Designing a Helical Minibinder for the Chaperone NapD

The binding site on NapD, a chaperone from an unclassified gammaproteobacterium, poses a problem of mixed chemistry. Its β-strands present nonpolar side chains alongside many charged ones, mostly acidic, and a partner must cover the former while accommodating the latter. Here the partner was a 72-residue minibinder that laid two helices across the strands.

Target sequence: MSEYNVCGVLVMARPECLPRVEQDLEALPGVEVHARGEGGKLVVTVEGPFGRECADTITQLALVDGVVSTSLVYHEIDTESEAYEPQQELAQ

Starting binder: DKERKKRRMLRILRAAKHVFQAIQQIFKRQIELAKELGGDAEEIEKEFKEFMEDFEERLEKMEEEIEELAEQ

Co-folded model of the target and the binder:
């Protein structure tokens, strides 16, 4: 029984560091970069089996050289035995 | 399997779209402020356009993968 987390994170990075920052972010487990701007804004998602692991990963985003800030924008949890929506019990 | 991969991609897409919307609001406020102060918003507007193009391209690729999974 496990929960699965997906977090949407806005990352602000120094513009001169963008190619390296994107590479270093994607090297982290469960992290994908979906868009970037020359001004240093990045659309990032973090996924993982436990919320604490996602929170630890988000903390690690801020430690990447060239990252200025990270902001959690969106959090979705999906659990098979404790589904947030009651589809697994009795869907009518 | 392919249904599980489709569900994961949809979750990722939702999360990415929310971050994108937050970024759009930041750009809109920056542009409005620059114009109210009598400044030039041209650099901010250019960055906004480039950001929109990058996200739309990545979004299209993701949507295509989801559609391919749904056809099977």
């Amino acid at each position: 029984m496990s929960e699965y987390n997906v977090c949407g994170v806005l990352v602000m990075a120094r513009p001169e560091c963008l190619p390296r920052v994107e590479q270093d972010l994607e090297a982290l487990p469960g992290v994908e970069v979906h868009a970037r701007g020359e001004g240093g804004k990045l659309v990032v998602t973090v996924e993982g089996p436990f919320g604490r692991e996602c929170a630890d990963t988000i903390t690690q985003l801020a430690l990447v050289d060239g990252v200025v800030s990270t902001s959690l924008v969106y959090h979705e949890i999906d659990t098979e035995s404790e589904a947030y929506e009651p589809q697994q019990e009795l869907a009518q | 399997d392919k249904e599980r991969k489709k569900r994961r991609m949809l979750r990722i897409l939702r999360a990415a779209k929310h971050v994108f919307q937050a970024i759009q609001q930041i750009f809109k406020r920056q542009i409005e402020l620059a114009k109210e102060l009598g400044g030039d918003a041209e650099e901010i507007e250019k960055e906004f356009k480039e950001f929109m193009e990058d996200f739309e391209e990545r979004l299209e690729k993701m949507e295509e993968e989801i559609e391919e999974l749904a056809e099977q």

All structures and binding outcomes below were computed, and none was measured. A script chose each change to the binder, and each candidate was compared with the incumbent, the best design up to that point.

1. The change p.Glu47Asp shortened a helix 2 residue that hydrogen-bonded to the backbone of target Gly39 and formed a salt bridge with target Lys41. Per the model, it probably left recognition of the target intact, and the incumbent stayed. The aspartate lost these interactions and lay near the like charge of target Glu38, which suggested that they contributed little.

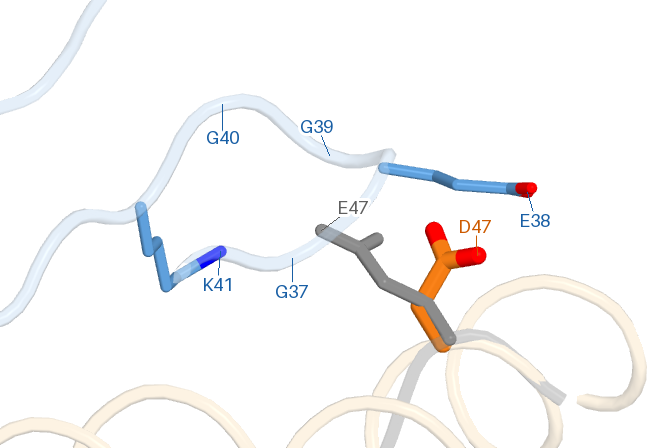
The p.Glu47Asp site beside target Glu38, Gly39 and Lys41, with the old side chain gray, the new one orange and target residues blue. The close-ups each come from a single predicted structure, whose polar contacts are dashed; the description keeps to bonds found in a majority of the models.

2. In p.Glu47His, an imidazole ring replaced the same link to target Gly39 and Lys41. Modeling suggested that the binder lost affinity, and the change was dropped. Histidine rested against target Glu38 instead. Since aspartate had shed the original contacts harmlessly, the cost perhaps came from the ring's bulk or the missing negative charge.

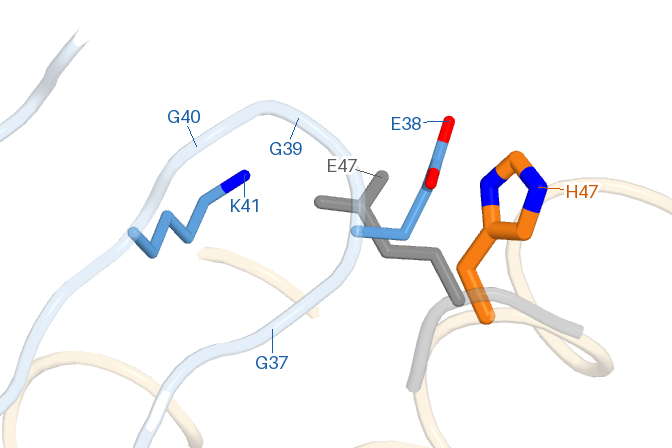
The p.Glu47His site with target Glu38, Gly39 and Lys41.

3. On helix 1, p.Ile12Val trimmed a side chain that lay against target Val6 and Thr45. Our model estimated that binding did not change, so isoleucine remained. Valine reached only Thr45, while binder Arg7 gained a salt bridge with target Glu80. The missing methyl group was apparently dispensable, or its loss was offset.

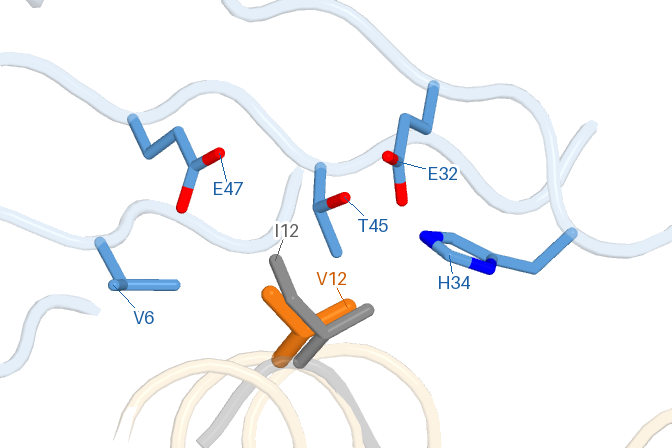
The p.Ile12Val site with target Val6 and Thr45.

4. The change p.Asp54Ile removed a helix 2 carboxylate that hydrogen-bonded to the backbone of target Arg36. It was predicted to be an improvement, and the candidate became the incumbent. Isoleucine settled against target Ala35. Binder Arg58 moved away from target Ala35 and Arg36, hydrogen-bonded to His34, and took over the salt bridge to Glu32 from binder Arg8. Covering alanine with hydrocarbon plausibly avoided the cost of stripping water from a charge, although the rearrangement may also have helped.

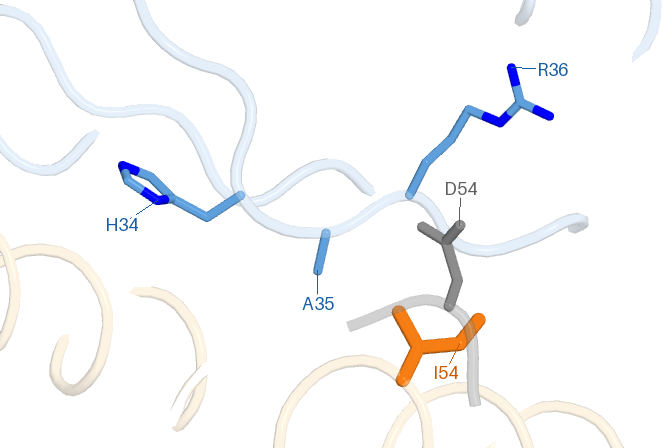
The p.Asp54Ile site with target His34, Ala35 and Arg36.

5. With p.Ala22Trp, a large indole replaced the helix 1 methyl group that touched target Val73. Per the model, recognition was probably unaffected, and alanine was kept. Tryptophan found no partner beyond Val73, so much of its ring presumably faced solvent.

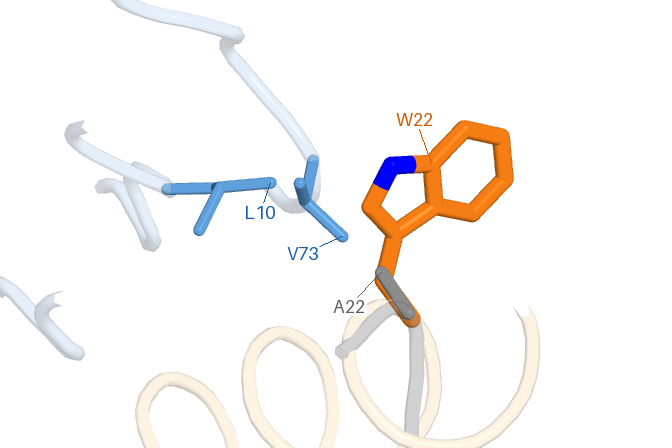
The p.Ala22Trp site with target Leu10 and Val73.

6. The change p.Val19Ser put a hydroxyl where helix 1 nestled against target Gly8, Val9, Leu10 and Val43. Modeling suggested that the binder lost affinity, and valine stayed. Serine only grazed target Gly8, Val73 and Tyr74, and the binder shifted, separating its Ala16 from target His34 and its Ile23 from target Lys41. Glycine leaves a hollow in a sheet's surface, and valine probably filled this one as a small polar residue could not.

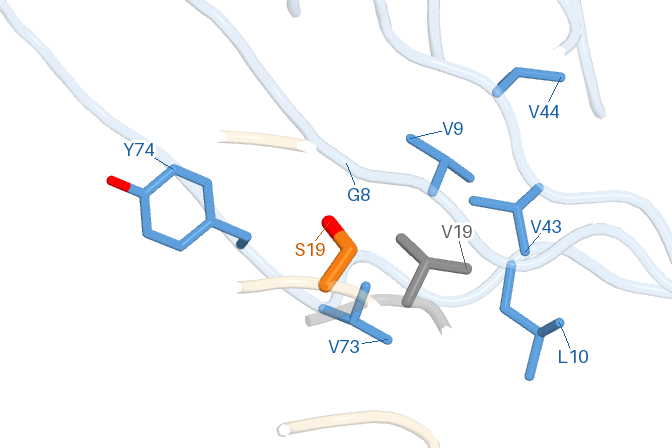
The p.Val19Ser site with target Gly8, Val9, Leu10, Val43, Val73 and Tyr74.

7. In p.Phe27Tyr, a hydroxyl was added to a helix 1 ring lying against target Lys41. Our model estimated that this boosted binding, and the candidate became the incumbent. Tyrosine made the same contact, so the contacts did not explain the gain. A more polar ring may simply have suited the surroundings of a lysine.

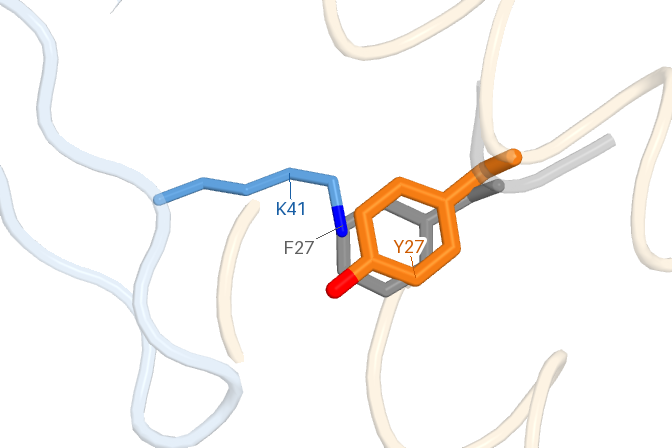
The p.Phe27Tyr site with target Lys41.

8. The change p.Ile23Met substituted a longer, unbranched chain for a helix 1 residue touching target Leu10 and Lys41. It was predicted to be a major setback and was discarded. Methionine kept those neighbors and reached target Leu42, but binder Phe51 parted from target Lys41, and binder Arg58 lost its salt bridge with target Glu32. The extra reach may have disturbed the seating of helix 2.

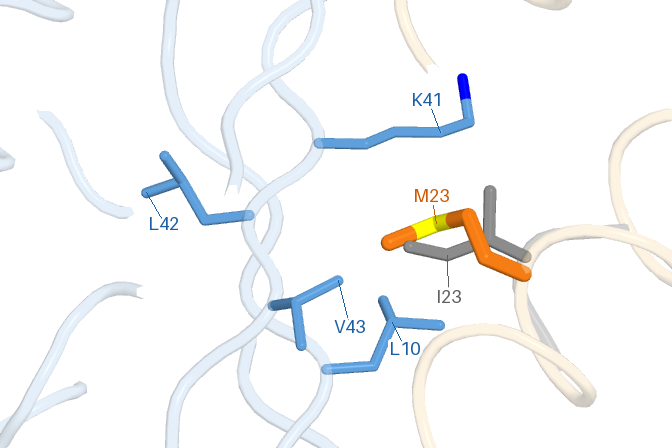
The p.Ile23Met site with target Leu10, Lys41 and Leu42.

9. With p.Arg11Met, helix 1 gave up an arginine that lay along target Val6, Glu76 and Asp78 and formed a salt bridge with Asp78. Per the model, this probably enhanced recognition, and the candidate became the incumbent. Methionine kept those neighbors and added target Ile77. Meanwhile, binder Arg7 paired with target Asp78 and Glu80, and binder Arg4 with Glu80. A nonpolar chain likely fitted better beside Val6, leaving the acids to other residues.

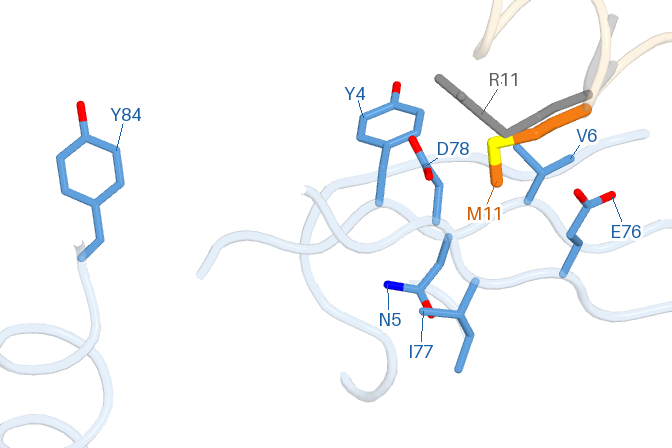
The p.Arg11Met site with target Val6, Glu76, Ile77 and Asp78.

10. The change p.Glu47Asp was then tested in the new incumbent, where the glutamate retained only its hydrogen bond to the backbone of target Gly39. Modeling suggested that the binder held its affinity, and the incumbent stood. Aspartate merely brushed target Gly37, Glu38 and Gly39, again implying that this bond mattered little.

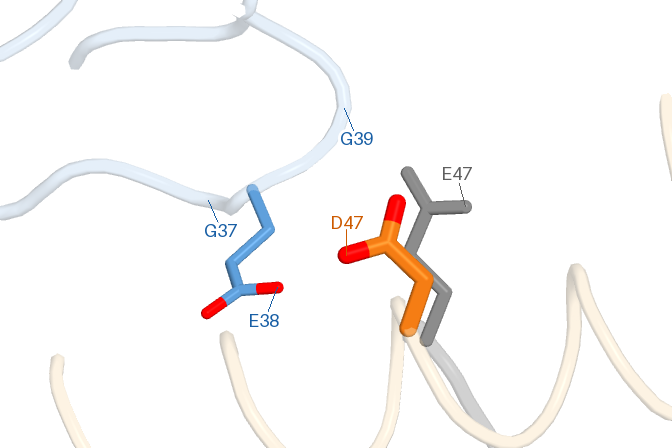
The p.Glu47Asp site with target Gly37, Glu38 and Gly39.

11. In p.Ala22Val, the residue facing target Val73 was modestly enlarged. Our model estimated that binding did not change, so alanine remained. Valine touched Val73, as binder Val19 now did too. Like tryptophan, it suggested a position with spare room but little to gain.

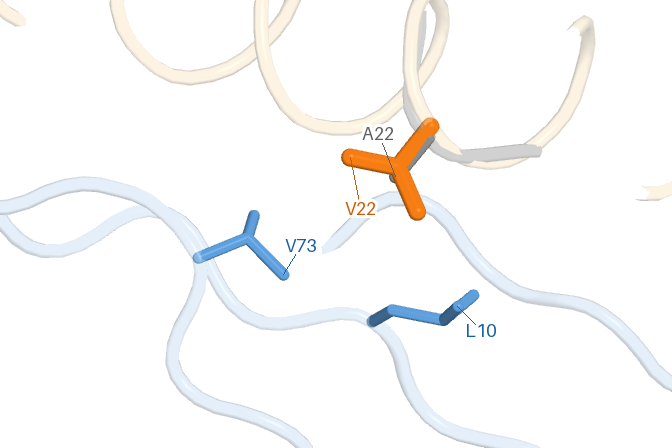
The p.Ala22Val site with target Leu10 and Val73.

12. The change p.Glu50Asn neutralized a helix 2 acid lying close to the like charge of target Glu38. It was likely a wash, by prediction, and was not adopted. Asparagine hardly reached Glu38. Any repulsion had probably been weak, since water screens exposed charges.

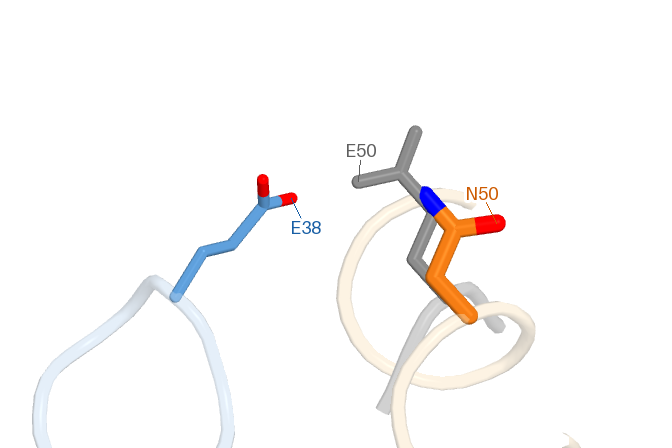
The p.Glu50Asn site with target Glu38.

13. With p.Gln30Glu, a helix 1 residue that only skimmed target Lys41 acquired a negative charge. Per the model, recognition probably remained as before, and glutamine was kept. Glutamate formed a salt bridge with Lys41, but the attraction may only have repaid the water that the charges gave up.

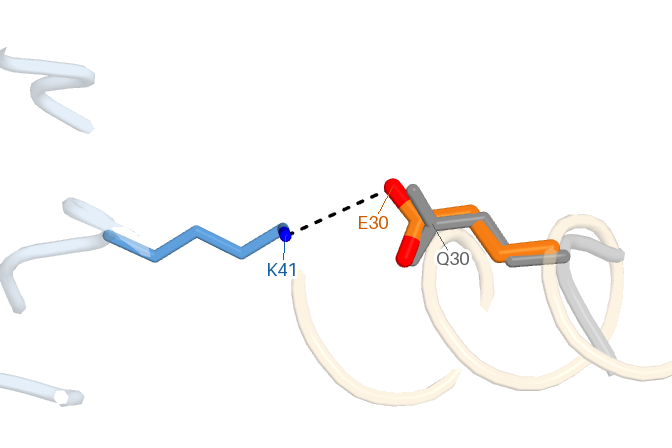
The p.Gln30Glu site with target Lys41.

14. The change p.Glu60Gly removed a helix 2 side chain that had no lasting contact with the target. Modeling suggested that the binder retained its affinity, and the incumbent stayed. Glycine made no contact either. It generally destabilizes helices, but no such cost was evident here.

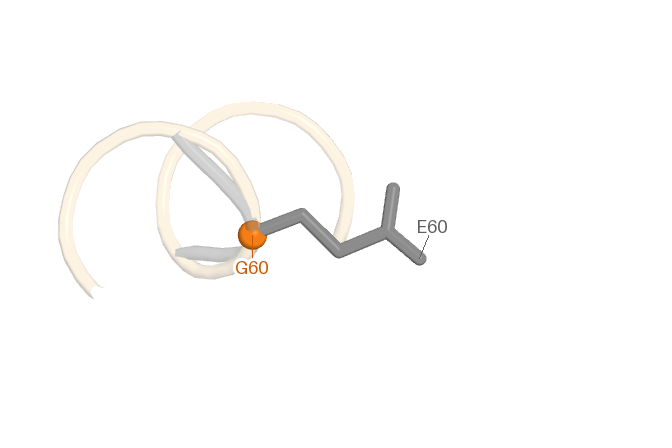
The p.Glu60Gly site, with no target residue near enough to draw.

15. In p.Ile23Ala, the side chain against target Leu10 and Lys41 was cut back to a methyl group. Our model estimated that binding did not change, and isoleucine remained. Alanine scarcely met either residue. Binder Phe51 left target Lys41 and binder Phe55 left target Val43, while binder Gln30 hydrogen-bonded to Lys41 and binder Glu47 leaned on target Gly37 and Glu38. The position apparently tolerated a gap better than methionine's length, and losing the Phe51 contact could not alone explain the methionine result.

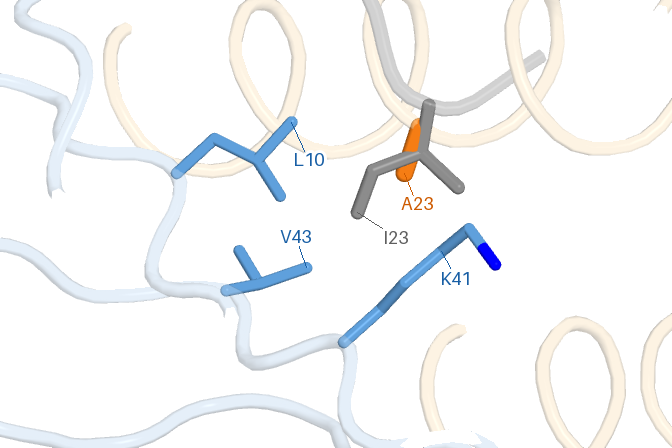
The p.Ile23Ala site with target Leu10, Lys41 and Val43.

16. The change p.Lys61Glu reversed a helix 2 charge that had no persistent partner on the target. It was predicted to be a wash and was set aside. Glutamate likewise found no partner, presumably lying too far away for its charge to matter.

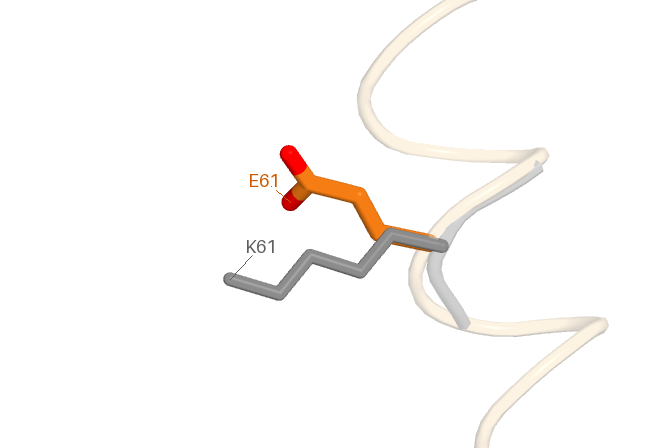
The p.Lys61Glu site, with no target residue within drawing distance.

17. With p.Ile12Tyr, an aromatic ring replaced a side chain now touching target Val6, Thr45 and Glu47. Per the model, this probably impaired recognition, and isoleucine stayed. Tyrosine hydrogen-bonded to target Tyr4 and Glu47 and still touched Val6, but lost Thr45. Because valine had kept Thr45 and been tolerated, a compact branched chain probably fitted better than a long ring.

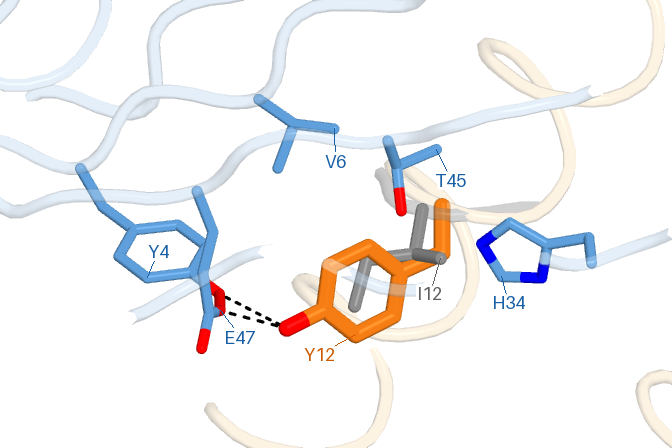
The p.Ile12Tyr site with target Tyr4, Val6, Thr45 and Glu47.

18. The change p.Arg7Gln neutralized a helix 1 residue that formed salt bridges with target Asp78 and Glu80. Modeling suggested that affinity was retained, and the incumbent stood. Glutamine made only glancing contact with Asp78. These pairings thus seemed dispensable, and were unlikely to explain the earlier gain from p.Arg11Met.

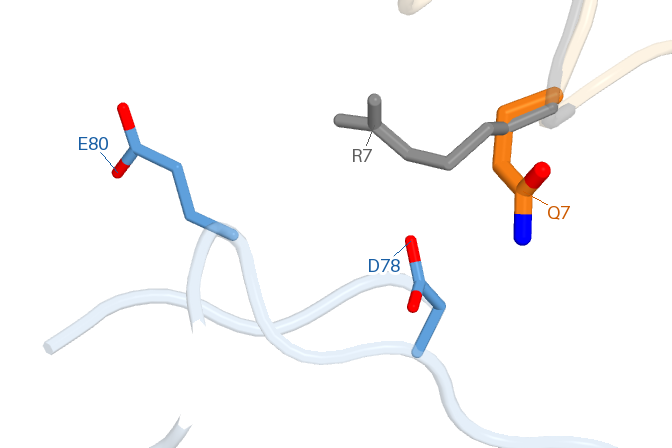
The p.Arg7Gln site with target Asp78 and Glu80.

The best design overall was candidate 9, carrying p.Arg11Met/p.Phe27Tyr/p.Asp54Ile. It was predicted to bind far better than the starting design, and its interface was modeled with confidence.

Final binder: DKERKKRRMLMILRAAKHVFQAIQQIYKRQIELAKELGGDAEEIEKEFKEFMEIFEERLEKMEEEIEELAEQ

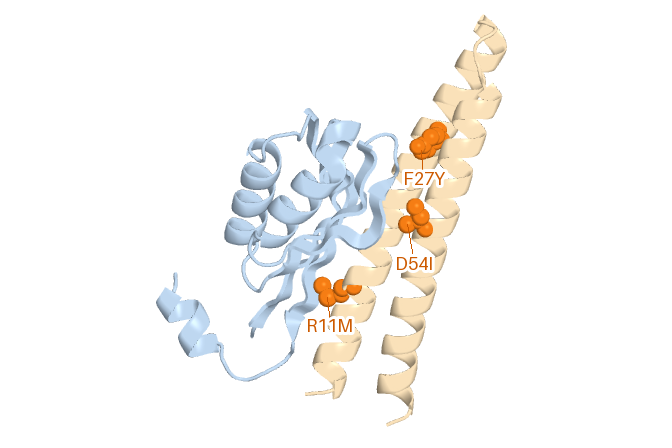
The final complex, with the target pale blue, the binder pale orange and the side chains that differ from the start as orange spheres.

For this target, the predictions favored well-fitted nonpolar side chains over additional charge pairs. On the binder, they favored valine at 19 over target Gly8, Leu10 and Val43, a compact branched residue at 12 against target Thr45, methionine at 11 beside target Val6 and Ile77, isoleucine at 54 on target Ala35, and tyrosine at 27 along target Lys41. Binder Phe51 and Phe55 covered target Ala35 and Val43, and binder Arg58 engaged target Glu32 and His34, although these positions were never varied.

Binder position 23 accepted isoleucine or alanine, and positions 7, 22, 30, 50, 60 and 61 were indifferent to the changes tried. The predictions argued most strongly against methionine at 23, and also against serine at 19, tyrosine at 12 and histidine at 47, where either acid served.